Student: The target is thioredoxin from Penicillium, a small redox protein. The site is an exposed strand and the neighbouring C-terminal helix.

Target sequence: MTIIAIESKADFTSKILSTTDLVVLDCWATWCGPCKAIEPKLEEFSAAFSQVKFYKLNVDDPAVADVVQELNVRAMPTVMFFEKGEKVTEIVGADLHGIERGIQALVATLV

Starting minibinder: SNMFYAFIKLLIRLLRRSRDPEAKEFYRRVRSILLRHGPDKPDDPEFRRELREAMRAQEYIPEEVREVMRREYGVD

This is the structural model for those sequences.
């Protein structure tokens, strides 16, 4: 499954805040080497954990500048975890083990 | 029993019940620390240091969180 870009504040609200879904949001930038380095693994996770919705947010996209500010994105990459519209935690940096454990913890809430 | 994931679930429950933004951020921060370090090395000095720093920054910590910190991580 391909990771879907968040393209506006309205898009962010509908897909991440106004939902009962389990959500992973990849905050990235085109200049960010580590962001690009983890992307293939995030795609693998999106296929492996089909009960979780994966989105990405380009922090330099003017169309989502207000979302970036609201989320207080301070470093790249930052992977944010949402449950029923609420941010429950985040992993700052290219920490694939921490990210995978975060996804597993989201899935554990379904039991 | 694996207290690591049980503690993560406790933190989410507390986050959802709280109306205090500072408390919510504390629960998110502790969960982030747990996820980065994983379940295998609860006595790691850097892990314990990060948990202690998070606890020191928080005015009120529920006793059930303090009990887990003390028992599982040696942090009080």
């Amino acid at each position: 499954m391909t990771i879907i870009a968040i393209e506006s504040k309205a898009d962010f609200t509908s897909k991440i805040l106004s939902t009962t879904d389990l959500v992973v949001l990849d905050c990235w930038a085109t200049w960010c080497g580590p962001c690009k380095a983890i992307e293939p693994k995030l795609e693998e996770f999106s296929a492996a954990f089909s009960q979780v919705k994966f989105y990405k947010l380009n922090v330099d996209d003017p169309a989502v500048a207000d979302v970036v500010q609201e989320l207080n994105v301070r470093a790249m990459p930052t992977v944010m975890f949402f449950e029923k519209g609420e941010k429950v935690t985040e992993i700052v940096g290219a920490d694939l083990h921490g990210i995978e454990r975060g996804i597993q913890a989201l899935v554990a809430t379904l039991v | 029993s694996n207290m690591f994931y049980a503690f993560i679930k406790l933190l989410i429950r507390l986050l959802r019940r709280s109306r205090d933004p500072e408390a919510k951020e504390f629960y998110r921060r502790v969960r982030s620390i747990l996820l980065r370090h994983g379940p295998d090395k609860p006595d790691d000095p850097e892990f314990r240091r990060e948990l202690r720093e998070a606890m020191r920054a928080q005015e009120y910590i529920p006793e059930e969180v303090r009990e887990v910190m003390r028992r599982e991580y040696g942090v009080d």

Tutor: The structures and binding outcomes we discuss are all computed, not measured.

Student: Round one puts glutamate in place of binder Arg17 and arginine in place of Glu72. Neither original steadily touches the target. Is this worth pursuing?

Tutor: No, it is predicted to bind worse. The new residues make no steady contact either, so contacts don't explain the loss.

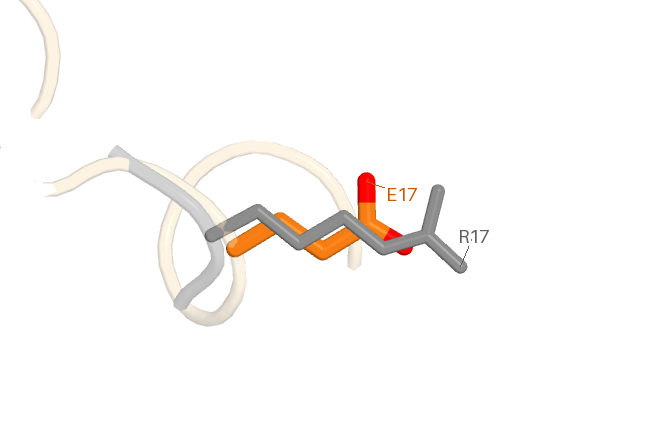
Glutamate in place of Arg17, with no target residue nearby; close-ups show old side chains gray, new ones orange and target residues blue. Only one of the repeated predictions is pictured each time, with dashes for its possible hydrogen bonds; the text counts only contacts that most of the models share.

Student: Next come phenylalanine in place of Leu15, which rests against target Glu86 and Val88, and leucine in place of Arg36, whose backbone hydrogen-bonds to target Arg101. Does the grip tighten or loosen?

Tutor: It loosens greatly in the prediction. No reliable pose emerges, and either replacement could be responsible.

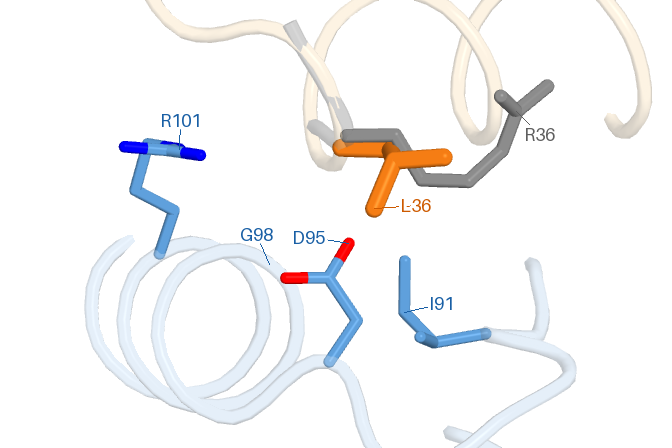
Leucine in place of Arg36, overlaid on the earlier pose beside target Ile91, Asp95, Gly98 and Arg101.

Student: Binder Arg28 forms a salt bridge with target Glu86, hydrogen-bonds to Lys87's backbone and lies along Lys87 to Thr89. Would you keep lysine in its place, together with leucine in place of Arg36?

Tutor: Drop that pair; predicted binding suffers badly, with no dependable pose. Lysine keeps the charge but may not reproduce arginine's hydrogen bonds, though Leu36 clouds the comparison.

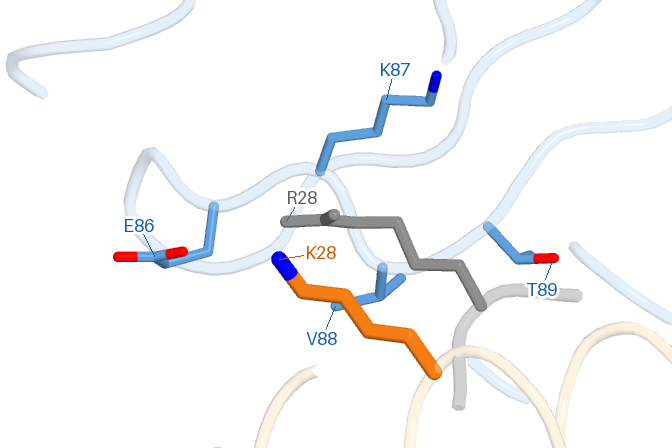
Lysine in place of Arg28, beside target Glu86, Lys87, Val88 and Thr89.

Student: What about serine in place of that same Arg28, with valine in place of Ile8, which grazes target Ala105? Stronger or weaker?

Tutor: Much weaker, as modelled, and its placement is uncertain. Serine is probably too short to span the strand as arginine does.

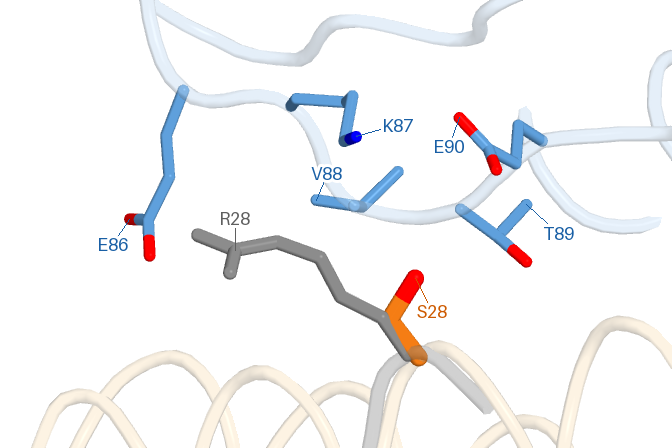
Serine in place of Arg28, beside target Glu86 through Glu90.

Student: Binder Glu22 has no lasting target contact. Is arginine in its place worth pursuing?

Tutor: No, predicted binding is far worse, with no convincing pose. Contacts offer no explanation, though the charge reversal might disturb the binder itself.

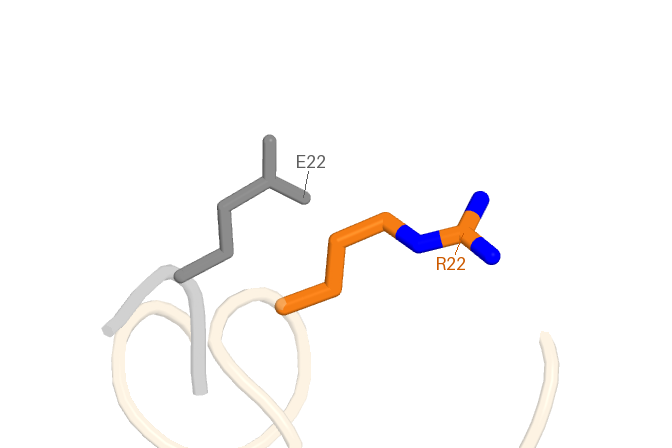
Arginine in place of Glu22, with no target residue close enough to draw.

Student: Round six has phenylalanine in place of Ile8, at the edge of target Ala105, and histidine in place of Arg36, bonded to target Arg101. Tighter or looser?

Tutor: Tighter, by prediction, so this becomes the incumbent, our best design so far. Phe8 settles against Ala105, while His36 keeps the backbone bond and adds a hydrogen bond to target Asp95. Either replacement might supply the gain.

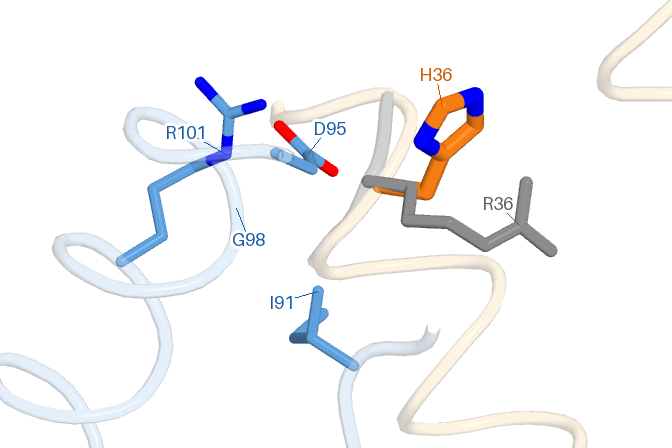
Histidine in place of Arg36, beside target Ile91, Asp95, Gly98 and Arg101.

Student: Would you keep tyrosine in place of Phe8, now against target Ala105, with phenylalanine in place of the strand-binding Arg28?

Tutor: Drop them; computed binding falls sharply and no pose is trustworthy. Losing the salt bridge to target Glu86 is a plausible contributor.

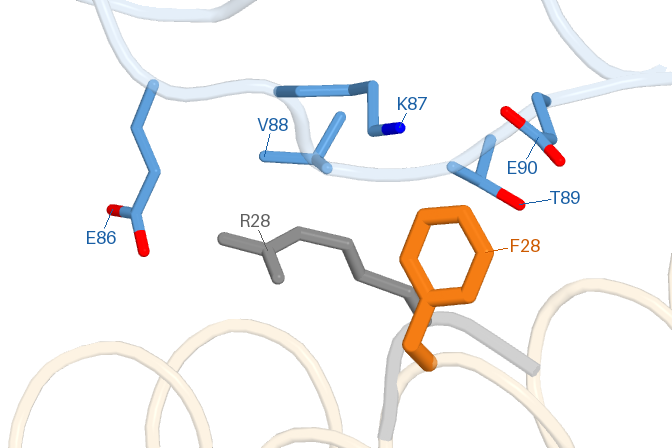
Phenylalanine in place of Arg28, beside target Glu86 through Glu90.

Student: Now lysine in place of Arg28 returns, with phenylalanine in place of Leu35, which nestles against target Ile91, Arg101 and Gly102. Stronger or weaker than the incumbent?

Tutor: Far weaker in the prediction, without a settled pose. Altered hydrogen bonding and extra bulk could both matter.

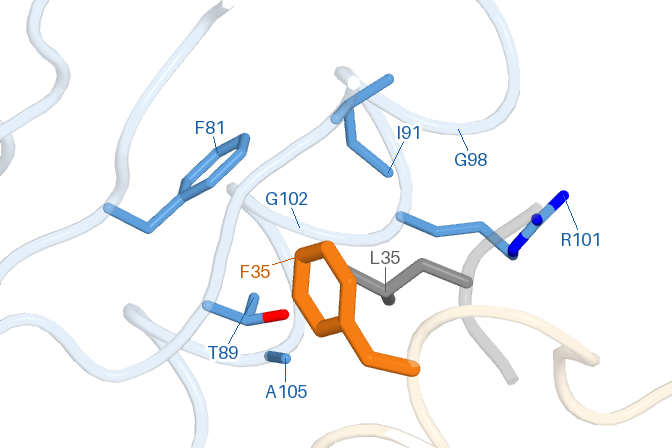
Phenylalanine in place of Leu35, with target residues including Ile91, Arg101 and Gly102.

Student: Round nine puts isoleucine in place of Arg31, which hydrogen-bonds to target Val88's backbone, and arginine in place of the noncontacting Glu72. Worth pursuing?

Tutor: Yes, it is predicted to bind far better, and both replacements carry forward. Ile31 lies against target Thr89, binder Phe4 now meets target Arg101, and binder Tyr5 hydrogen-bonds to target Gln104. A compact hydrophobic side chain may let the first helix seat better. Arg72 makes no steady contact, but its contribution can't be separated out.

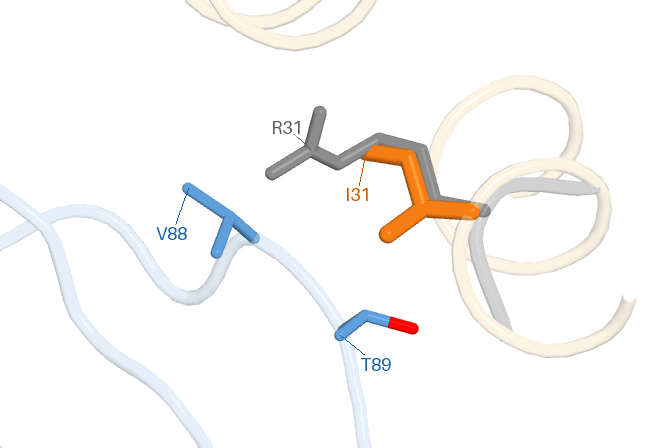
Isoleucine in place of Arg31, beside target Val88 and Thr89.

Student: Would phenylalanine in place of both Leu15 and Leu35 tighten or loosen the grip? The first touches target Glu86 and Val88, the second Ile91, Arg101 and Gly102.

Tutor: Loosen it considerably, as modelled. Phe15 keeps the same partners, while Phe35 reaches target Thr89 and Ala105. Binder Phe8 and Arg16 gain contacts, but Phe4 and Tyr5 lose their new ones. The larger rings may shift the binder into a poorer fit.

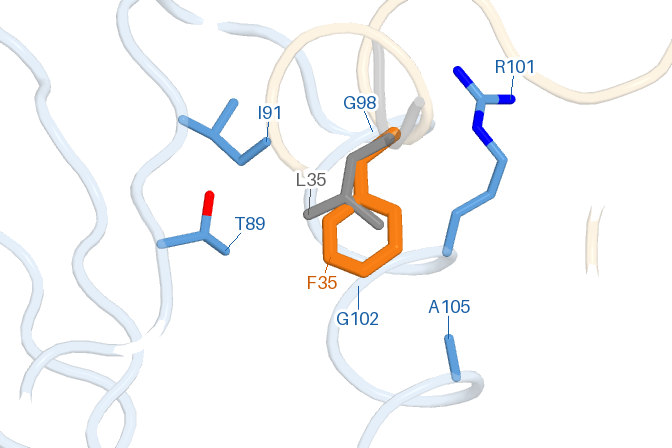
Phenylalanine in place of Leu35, with target residues including Thr89, Ile91 and Ala105.

Student: Next are valine in place of Arg28, the partner of target Glu86, and tyrosine in place of His36, the partner of target Asp95. Keep or drop?

Tutor: Drop; predicted binding suffers. Val28 still touches target Val88 and Thr89, but the bonds to Glu86, Lys87 and Asp95 vanish, as does binder Ser32's bond to target Glu90. Those polar losses probably outweigh some new packing by the first helix.

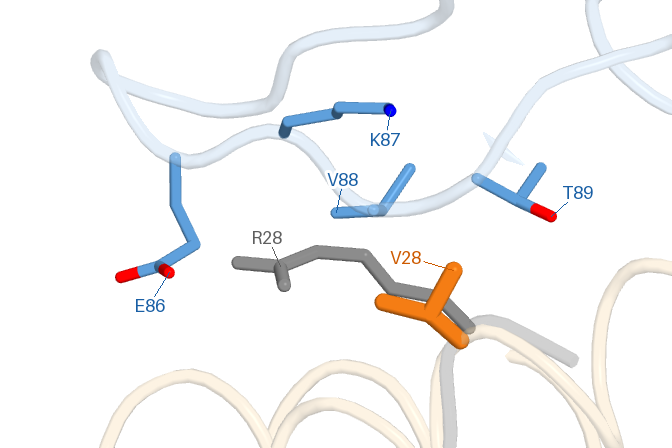
Valine in place of Arg28, beside target Glu86, Lys87, Val88 and Thr89.

Student: Binder Ile12 leans on target Val88. Does methionine in its place make a stronger binder or a weaker one?

Tutor: Neither; it is expected to bind about equally, so the incumbent stays. Met12 also reaches target Thr109, but binder Arg16 loses contact with target Glu86, perhaps an even trade.

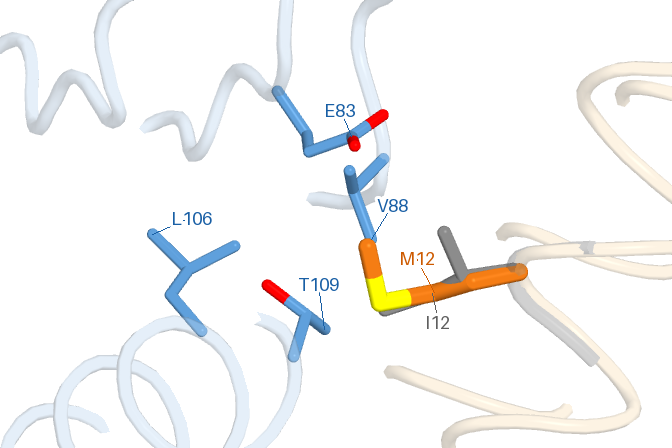
Methionine in place of Ile12, beside target Glu83, Val88, Leu106 and Thr109.

Student: Isoleucine in place of Phe8 restores the starting residue, removing the ring that sits against target Ala105. Is that worth pursuing?

Tutor: Yes, predicted binding improves, making this the incumbent. Ile8 only brushes Ala105, but binder Lys9 gains a hydrogen bond to target Ala108's backbone, possibly because the smaller neighbour lets it approach. This hints that His36 drove the gain in round six, although the surrounding design has since changed.

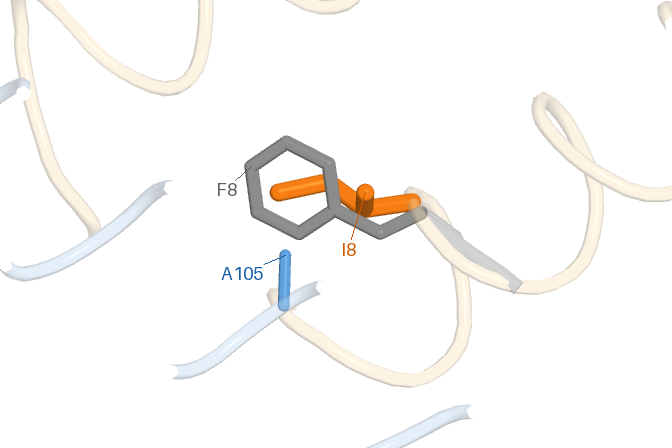
Isoleucine in place of Phe8, beside target Ala105.

Student: Take arginine in place of Lys9, which contacts target Ala108 and Thr109, and threonine in place of Ile31, against target Thr89. Tighter or looser?

Tutor: Likely neither, by prediction, and the incumbent stands. Arg9 touches Ala108 without the hydrogen bond, which suggests that bond is dispensable. Thr31 still meets Thr89, perhaps because it branches like isoleucine.

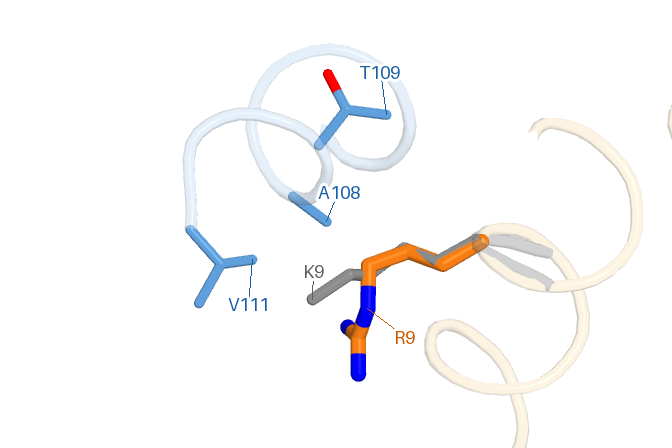
Arginine in place of Lys9, beside target Ala108, Thr109 and Val111.

Student: Would you keep arginine in place of Lys9 if it comes with arginine in place of His36, which bonds to target Asp95?

Tutor: Either way; computed binding hardly shifts, so the incumbent remains. Arg9 touches target Ala108 and Thr109, and Arg36 keeps only the backbone bond to target Arg101. The Asp95 bond seems optional too, unless firmer contact between binder Ile8 and target Ala105 compensates.

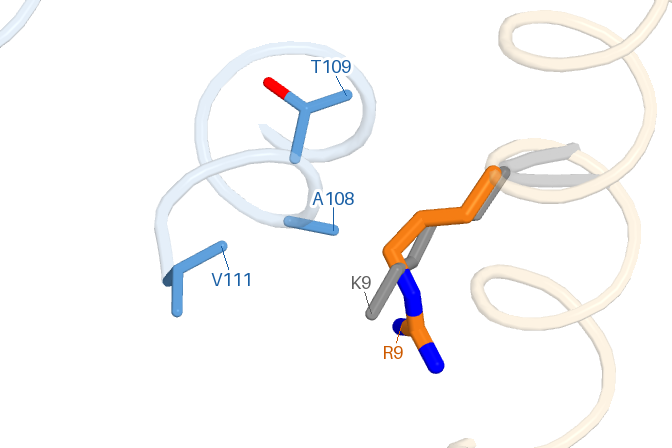
Arginine in place of Lys9, near target Ala108, Thr109 and Val111.

Student: Consider leucine in place of Ile12, on target Val88, and histidine in place of Lys24, which forms a salt bridge with target Glu86. Stronger or weaker?

Tutor: Weaker, as predicted. Leu12 still meets Val88, but the mostly neutral His24 offers Glu86 just a hydrogen bond. Binder Lys9 and Arg16 also lose bonds to the target backbone. The missing charge may matter, though neither replacement is tested alone.

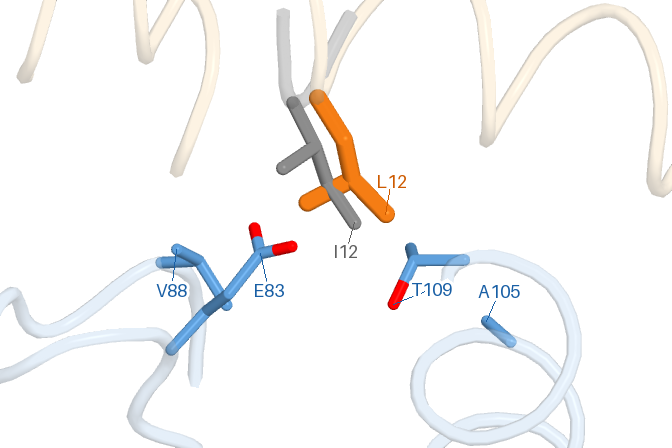
Leucine in place of Ile12, beside target Glu83, Val88, Ala105 and Thr109.

Student: Which design comes out best overall?

Tutor: The one from round thirteen, predicted to bind far better than the start. It carries isoleucine in place of Arg31, histidine in place of Arg36 and arginine in place of Glu72.

Its sequence: SNMFYAFIKLLIRLLRRSRDPEAKEFYRRVISILLHHGPDKPDDPEFRRELREAMRAQEYIPEEVREVMRRRYGVD

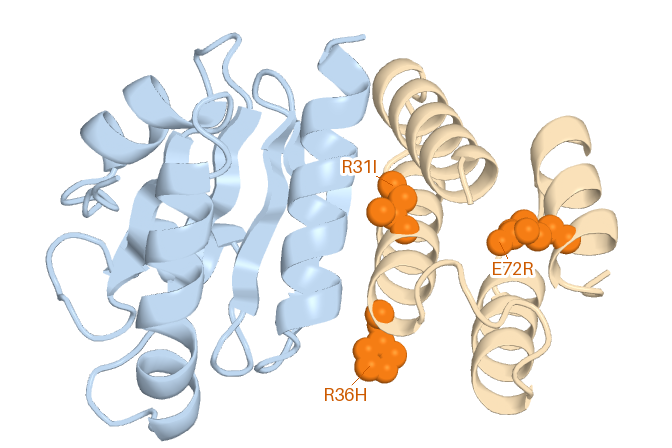
The final complex, with the target pale blue, the binder pale orange and side chains that differ from the start as orange spheres.

Student: So what does this target want from a binder?

Tutor: The predictions favor positive side chains facing its acidic strand residues: binder Arg16 at target Glu83, and binder Lys24 and Arg28 at target Glu86. Every variant lacking Arg28 fares worse, though each carries a second replacement.

They also favor moderately sized hydrophobic residues, with binder Ile12 and Leu15 on target Val88, and binder Leu35 between strand and helix. Position 31 seems to suit a compact branched residue against target Thr89. Binder Phe4, Tyr5 and Lys9 line the target helix, Ser32 hydrogen-bonds to the strand, and position 36 accepts histidine or arginine.

They argue against phenylalanine at 15 or 35 and leucine at 36, all seen only in paired replacements, and prefer isoleucine to phenylalanine at 8 in the later design. They also disfavor arginine in place of Glu22, even though that position has no steady target contact.